# A minibinder for a Vibrio acetyltransferase, replacement by replacement

The surface our binder covered was a stretch of beta strands bordered by loops and helices, with aromatic, aliphatic and polar side chains lying side by side. It belonged to the [ribosomal protein bS18]-alanine N-acetyltransferase of Vibrio.

Target sequence: MLLKITPLKQVHLEEVFAIETQAHTHPWSFSLLENINGRGACHKVLINEDEKVVGYFYAQNILGEVTLLNIAVEPKLHGHGYGKFLIESFLEMCASDKVESAWLEVRASNHKAYRLYDAVGFNEVDRRRDYYPTEDGKEDAIIMSYLFV

Starting minibinder, 71 residues: SERAKARELLLSLEKAVQRRKQIARYQGIDISAVEELQRQIAELQRRVERGEFTMDQVKALVKAAAVLGPQ

Backbone model:
């Protein structure tokens, strides 16, 4: 109950980078992560009671069309509901900002994330074949959307 | 004015799409769709300056850009 969502700022970037490199097989570079003030940026961090970053998302809102660009949770905390809390917080931010639609892309092999997004109300709307590089080749992206009314 | 609004929206979109292109390149994702969208934005920007546009055309490009984000 002592988690909070707050704007992602420069002071958080070292902790964000530490999580990014451990949470993703294809992590963003630090230079991509530190670009936090672009047009439409609505990036957030999830902070625990010790003021430590335990998760984050990067998102961009252009005219009520929001894209979830990156989302991660501290790997040591996987399986404890932080991912669900974080994506629900993203949707709550969108609703509060009167967003029209939210969008994301997820690797077809990432069944856990897909099930989470489906469970919170995202719908699969398309697939892009061979979109993401992998170690041995490529894999599809699944495009999901959430429509706010 | 409607033209001034369209101009500002397309400028914002242009910058957003450029950031998405940078992310896609870093991750080895094919950028042909992003580059086509950039051409469409540039063409609509020229048409806006001539008064030859609709706001529906602008909104269609915004929606197309929203689906370009990485994982």
């Amino acid at each position: 109950m002592l988690l909070k969502i707050t704007p992602l700022k420069q002071v958080h970037l070292e902790e964000v980078f530490a999580i990014e490199t451990q949470a993703h097989t294809h992590p963003w570079s630090f230079s991509l992560l530190e670009n936090i003030n672009g047009r439409g940026a609505c990036h957030k961090v999830l902070i625990n009671e010790d003021e430590k970053v335990v998760g984050y998302f990067y998102a961009q809102n252009i005219l009520g069309e929001v894209t979830l660009l990156n989302i991660a949770v501290e790997p040591k905390l996987h399986g404890h509901g932080y991912g669900k809390f974080l994506i629900e917080s993203f949707l709550e931010m969108c609703a509060s900002d009167k967003v029209e639609s939210a969008w994301l892309e997820v690797r077809a092999s990432n069944h856990k994330a897909y099930r989470l997004y489906d469970a919170v109300g995202f719908n699969e709307v398309d697939r892009r074949r061979d979109y993401y590089p992998t170690e041995d080749g490529k894999e599809d992206a699944i495009i999901m959307s959430y429509l706010f009314v | 004015s409607e033209r001034a609004k369209a101009r500002e929206l397309l400028l914002s979109l242009e910058k957003a799409v450029q950031r998405r292109k940078q992310i896609a390149r870093y991750q080895g994702i094919d950028i042909s769709a992003v580059e086509e969208l950039q051409r469409q934005i540039a063409e609509l920007q020229r048409r806006v300056e001539r008064g030859e546009f609709t706001m529906d055309q602008v909104k269609a490009l915004v929606k197309a850009a929203a689906v370009l984000g990485p994982q």

All structures and effects on binding were computed, and none was measured. Each design made replacements in the best binder so far, the parent, and was compared with it. Only predicted improvements were carried forward.

## 1. Leu9Met/Pro70Tyr

When Leu9Met/Pro70Tyr was introduced into the starting binder, predicted binding weakened. Leu9, in the first helix, had rested against target Leu63, while Pro70, in the tail, grazed target Trp28, Leu69 and Tyr132. The design could not be placed reliably, so crowding by tyrosine was only a guess.

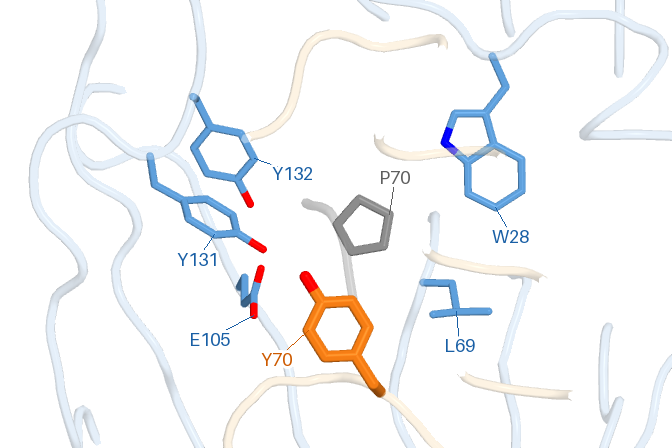
Pro70Tyr overlaid on the parent's pose, with the old side chain gray, the new one orange, and target residues including Trp28, Leu69 and Tyr132 blue. Only one of the repeated predictions is pictured each time, with dashes for its possible hydrogen bonds; the discussion ignores those that don't recur across predictions.

## 2. Gln27Leu/Val67Lys

With Gln27Leu/Val67Lys, modelled binding suffered. Gln27, late in the first helix, had hydrogen-bonded to the backbone of target His26, and Val67, in the tail, had leaned on target Trp103. No dependable pose emerged, but leucine could not have kept that bond, and lysine may have suited the nonpolar contact poorly.

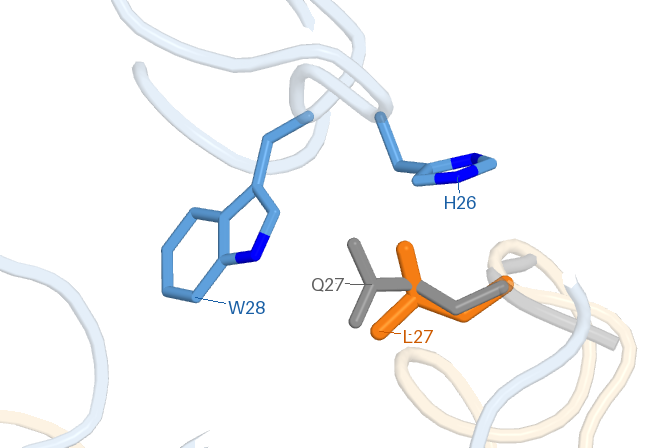
Gln27Leu on the parent's pose, beside target His26 and Trp28.

## 3. Leu11Glu/Ile23Phe

Leu11Glu/Ile23Phe was unfavorable for predicted binding. In the first helix, Leu11 had brushed target Arg39, and Ile23 had nestled against target Trp28 and Leu32. A rigid ring may have been too bulky there, although the new arrangement was uncertain.

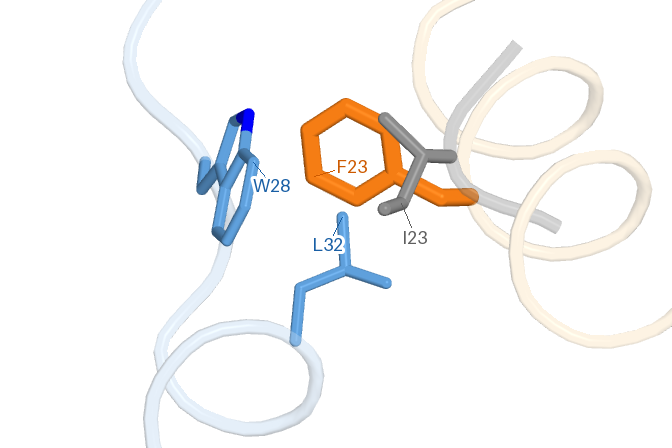
Ile23Phe on the parent's pose, with target Trp28 and Leu32.

## 4. Gln22Glu/Val67Pro

With Gln22Glu/Val67Pro on the binder, predicted affinity rose greatly, and this design became the parent. Position 22, in the first helix, made no lasting contact before or after. Pro67 lost valine's backbone hydrogen bond to target Arg128, but kept target Trp103 and reached target Ile143. Its ring may have stiffened the tail while extending the packing, though neither replacement was tested alone.

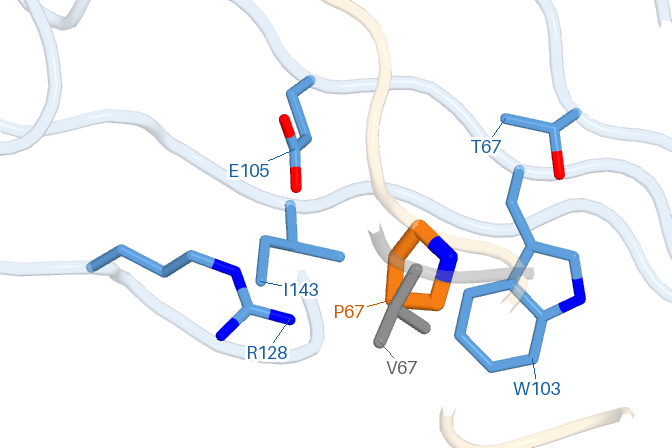
Val67Pro among target Trp103, Arg128 and Ile143.

## 5. Ala16Met/Ile29Leu

Against the target, Ala16Met/Ile29Leu was predicted to perform far worse than the parent. Ala16, midway along the first helix, had touched target Ile62; methionine also reached target Arg39 and Gln60, while binder Lys15 lost that arginine. Loop position 29 stayed against target Tyr131 and Tyr132. Methionine's extra contacts may really have been crowding.

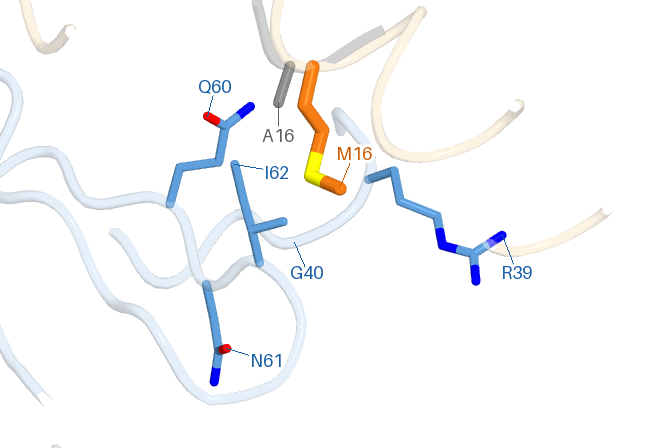
Ala16Met near target Arg39, Gln60 and Ile62.

## 6. Val62Ile/Lys63Tyr

When Val62Ile/Lys63Tyr entered the third helix, computed binding weakened sharply. Binder position 62 slid from target Ile62 and Glu65 to target Leu63, while the tyrosine, like the lysine, made only glancing contact. Elsewhere, binder Ile23 lost target Leu32 and binder Gln27 lost its hydrogen bond, suggesting that added bulk shifted the whole binder.

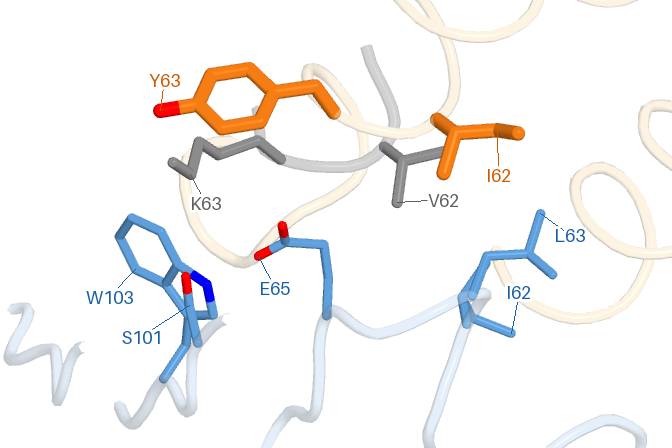
Val62Ile/Lys63Tyr facing target Ile62, Leu63, Glu65 and Trp103.

## 7. Tyr26Glu/Pro67Lys

As for Tyr26Glu/Pro67Lys, predicted binding suffered. Tyr26, in the first helix, had covered target Trp28, Ser29 and Leu32; glutamate hydrogen-bonded to the serine but left the tryptophan. Binder Lys67 kept target Trp103 and lost target Ile143. New polar contacts apparently failed to repay the lost packing.

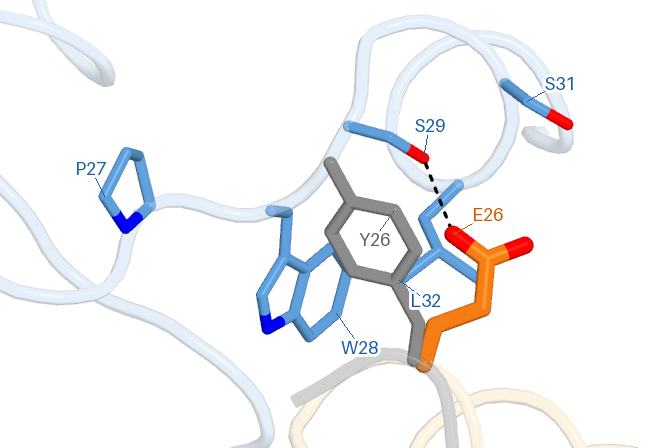
Tyr26Glu beside target Trp28, Ser29 and Leu32.

## 8. Gln27Leu/Gly69Thr

Gln27Leu/Gly69Thr was strongly unfavorable for modelled binding. Gln27 had contacted target His26 and Trp28, and Gly69, in the tail, had skimmed the target's strands around Thr67 and Glu105. Threonine perhaps lacked room or glycine's backbone freedom, but there was no trustworthy pose to check.

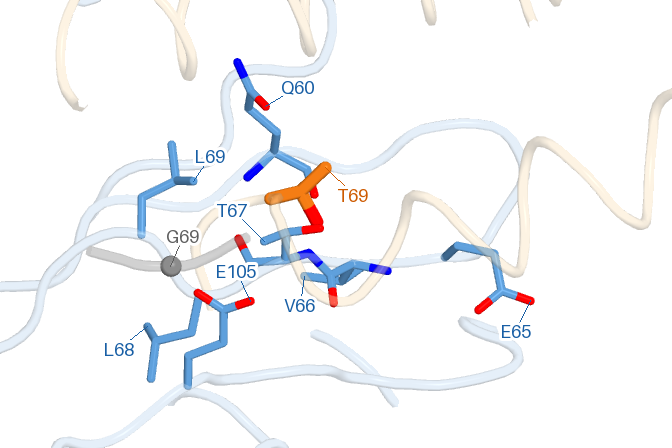
Gly69Thr on the parent's pose, near target Thr67, Leu68, Leu69 and Glu105.

## 9. Ile29Val/Pro70Ile

With Ile29Val/Pro70Ile on the binder, expected affinity fell far below the parent's. Ile29 had lain against target Tyr131 and Tyr132, and Pro70 had lightly touched target Leu69. Less aromatic coverage or a looser tail might have hurt, although the binder's placement was unresolved.

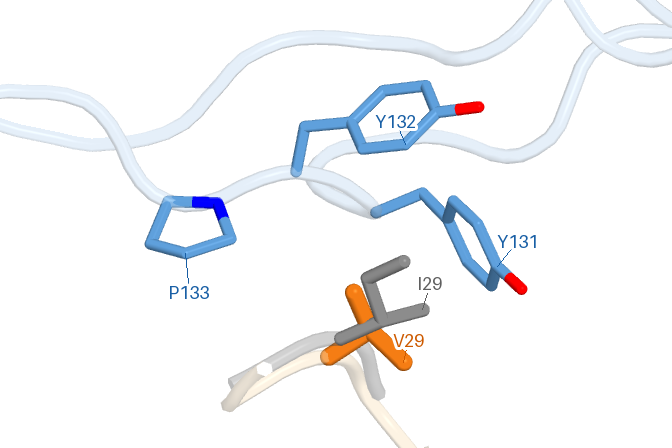
Ile29Val with target Tyr131, Tyr132 and Pro133.

## 10. Leu9Val/Gln27Leu

Against the target, Leu9Val/Gln27Leu was predicted to perform better, and it became the parent. Val9 still met target Leu63, while Leu27 traded glutamine's hydrogen bond for packing against target His26 and kept target Trp28. Leucine plausibly suited those rings. It had also appeared in designs 2 and 8, so its companions or context probably mattered there.

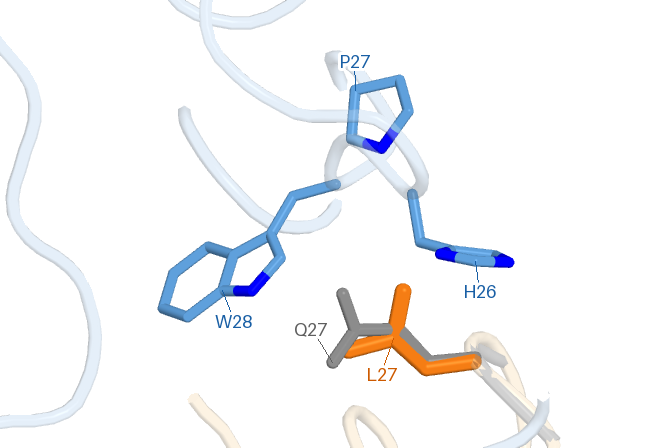
Gln27Leu alongside target His26, Pro27 and Trp28.

## 11. Ile23Gln/Leu27Met

When Ile23Gln/Leu27Met was introduced, predicted binding weakened greatly. Both positions kept their partners, but binder Leu11 and Lys15 lost target Arg39, and binder Leu13 lost target Ile62. A polar amide against target Trp28 and Leu32 may have unsettled the helix along its length.

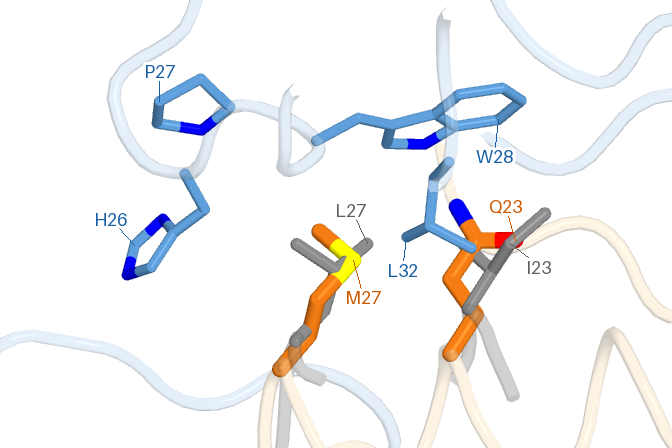
Ile23Gln/Leu27Met against target His26, Trp28 and Leu32.

## 12. Arg20His/Val62Met

In the case of Arg20His/Val62Met, computed binding suffered badly. Arg20 had stretched from the first helix to hydrogen-bond with target Gln60 and Thr67, while Val62 sat against target Ile62, Leu63 and Glu65. Histidine may have been too short or methionine too long; no reliable structure distinguished the two.

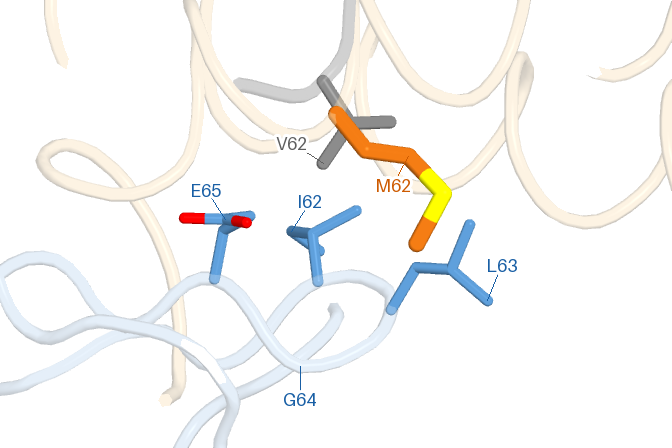
Val62Met on the parent's pose, near target Ile62, Leu63 and Glu65.

## 13. Arg19Phe/Arg20Gln

Arg19Phe/Arg20Gln was about neutral for predicted binding, so the parent stayed. Arg19, in the first helix, had hydrogen-bonded to the backbone of target Leu32 and Asn35; phenylalanine instead lay against target Trp28, Asn35 and Leu69. Binder Gln20 kept the bond to target Gln60 but lost target Thr67 and arginine's packing. A gain and a loss may have cancelled.

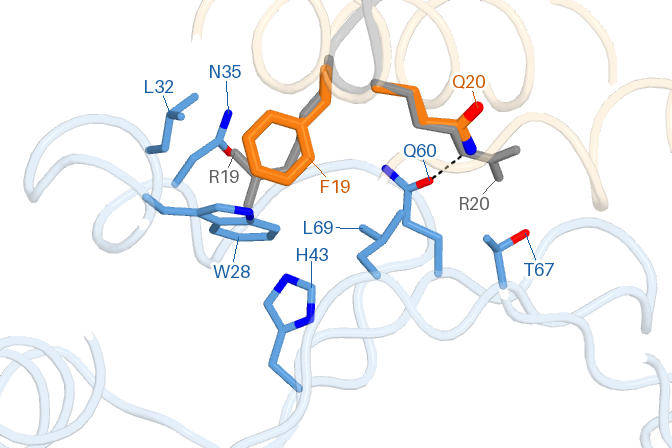
Arg19Phe/Arg20Gln among target Trp28, Asn35, Gln60, Thr67 and Leu69.

## 14. Lys15Asp/Tyr26Ser

With Lys15Asp/Tyr26Ser in the first helix, modelled affinity roughly matched the parent's, and neither was kept. Asp15 added a hydrogen bond to the backbone of target Arg39, while binder Ser12 lost its bond to that residue. Binder Ser26 surrendered nearly all of tyrosine's packing. Either the ring was dispensable or aspartate compensated.

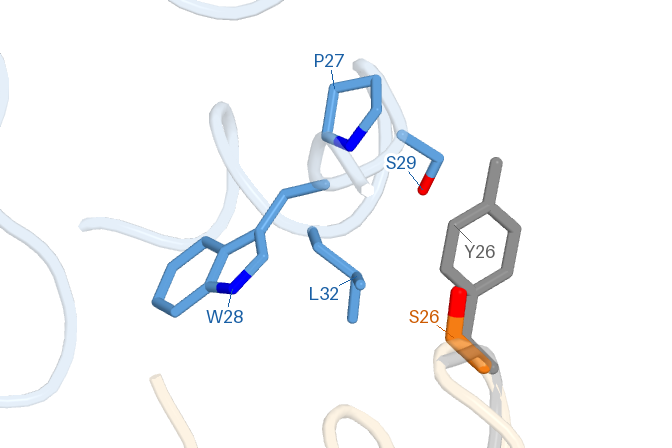
Tyr26Ser near target Trp28, Ser29 and Leu32.

## 15. Arg20Ala/Gln71Lys

Against the target, Arg20Ala/Gln71Lys was predicted to fare far worse than the parent. Alanine could not supply arginine's hydrogen bonds to target Gln60 and Thr67, and lysine replaced a terminal glutamine bonded to target His24. The pose was uncertain, but together with design 12 this cast suspicion on position 20.

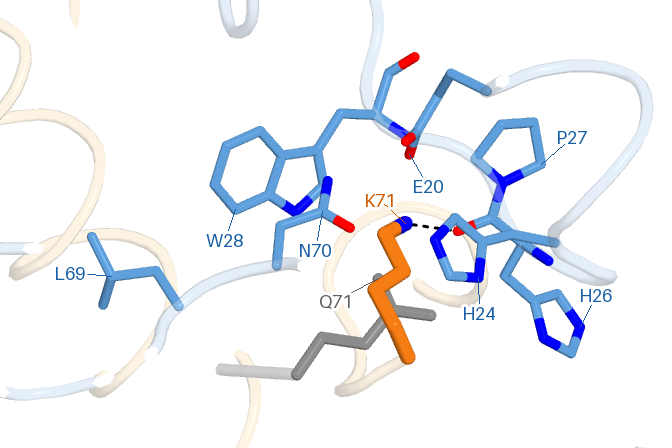
Gln71Lys near target Glu20, His24 and His26.

## 16. Ser12Asp/Tyr26Val

When Ser12Asp/Tyr26Val entered the first helix, predicted binding weakened. Asp12 exchanged serine's hydrogen bond for a salt bridge with target Arg39, but binder Leu11, Leu13 and Lys15 lost their packing. Val26 retained only target Leu32. The new charge pair apparently could not cover those losses.

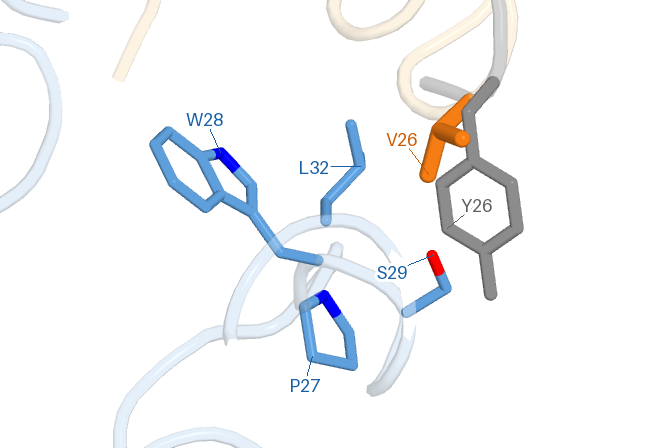
Tyr26Val beside target Trp28, Ser29 and Leu32.

## 17. Tyr26Val/Leu68Val

With Tyr26Val/Leu68Val, expected binding suffered. Val26 again let go of target Trp28 and Ser29, while tail position 68 remained at the fringe of target Glu105 and Arg128. As the replacement shared with design 16, Tyr26Val was the likelier cause.

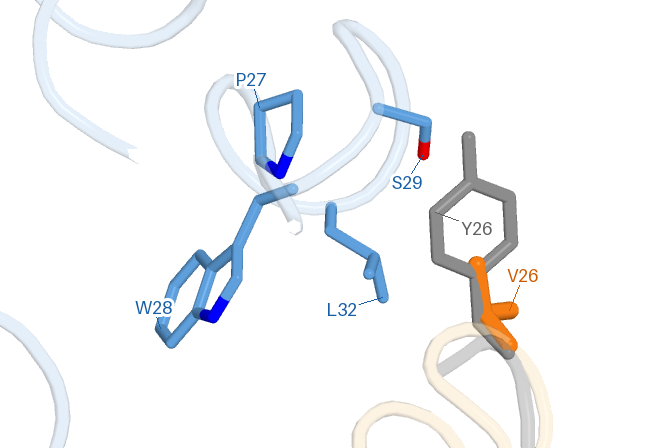
Tyr26Val with target Pro27, Trp28, Ser29 and Leu32.

## 18. Leu11Glu/Arg19Phe

Leu11Glu/Arg19Phe was favorable for predicted binding, and both were kept. Glu11 added a salt bridge to leucine's contact with target Arg39. Phe19 gave up arginine's hydrogen bonds and settled among target Trp28, Leu32, Asn35 and Leu69, although binder Leu27 lost that tryptophan. Unlike designs 3 and 13, this one preserved both Ile23 and Arg20 on the binder, which may have let the charge pairing, the aromatic packing or both pay off.

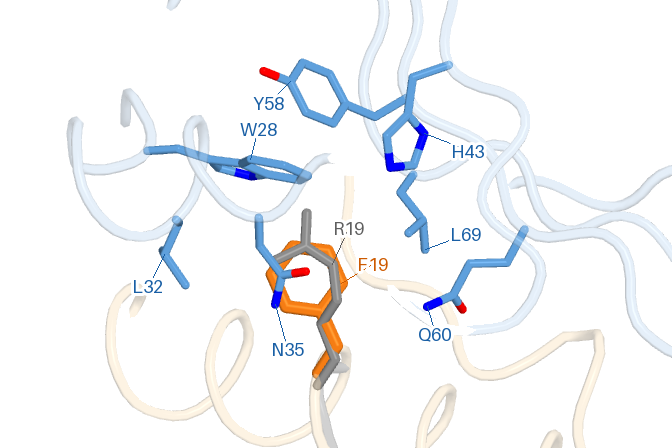
Arg19Phe among target Trp28, Leu32, Asn35 and Leu69.

## What the predictions favored

Design 18 was the best overall, with predicted binding far better than at the start. It carried Leu9Val/Leu11Glu/Arg19Phe/Gln22Glu/Gln27Leu/Val67Pro.

Final sequence: SERAKAREVLESLEKAVQFRKEIARYLGIDISAVEELQRQIAELQRRVERGEFTMDQVKALVKAAAPLGPQ

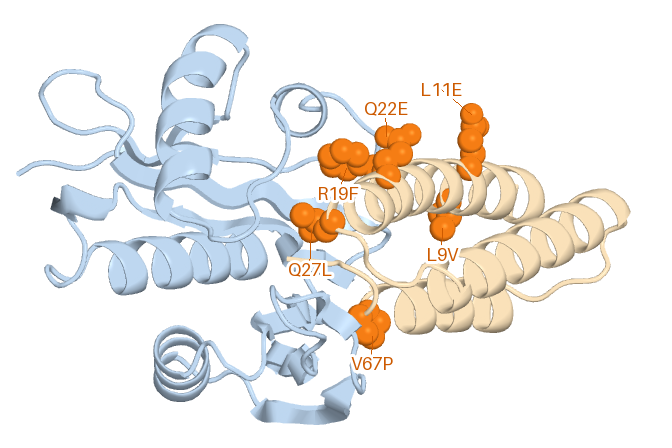
The final complex, with the target pale blue, the binder pale orange, and side chains differing from the start as orange spheres.

So what did this target want? The predictions favored a nonpolar face on the binder's first helix: Phe19, Ile23, Tyr26 and Leu27 over the patch around target His26, Trp28 and Leu32, followed by Ile29 against target Tyr131 and Tyr132. They favored polar groups where partners waited, with the long binder Arg20 reaching target Gln60 and Thr67, and the acidic Glu11 meeting target Arg39. Compact binder residues, Val9, Ala16 and Val62, suited the surface around target Ile62 and Leu63, and binder Pro67 suited target Trp103 and Ile143.

Because replacements came in pairs, the warnings remained inferences. On the binder, the predictions disfavored extra bulk at 16, 62 and 63, a ring or amide at 23, valine or glutamate at 26, lysine at 67, and disturbing Gly69 or Pro70. They also disfavored histidine or alanine at 20, and new polar contacts bought at the cost of existing packing.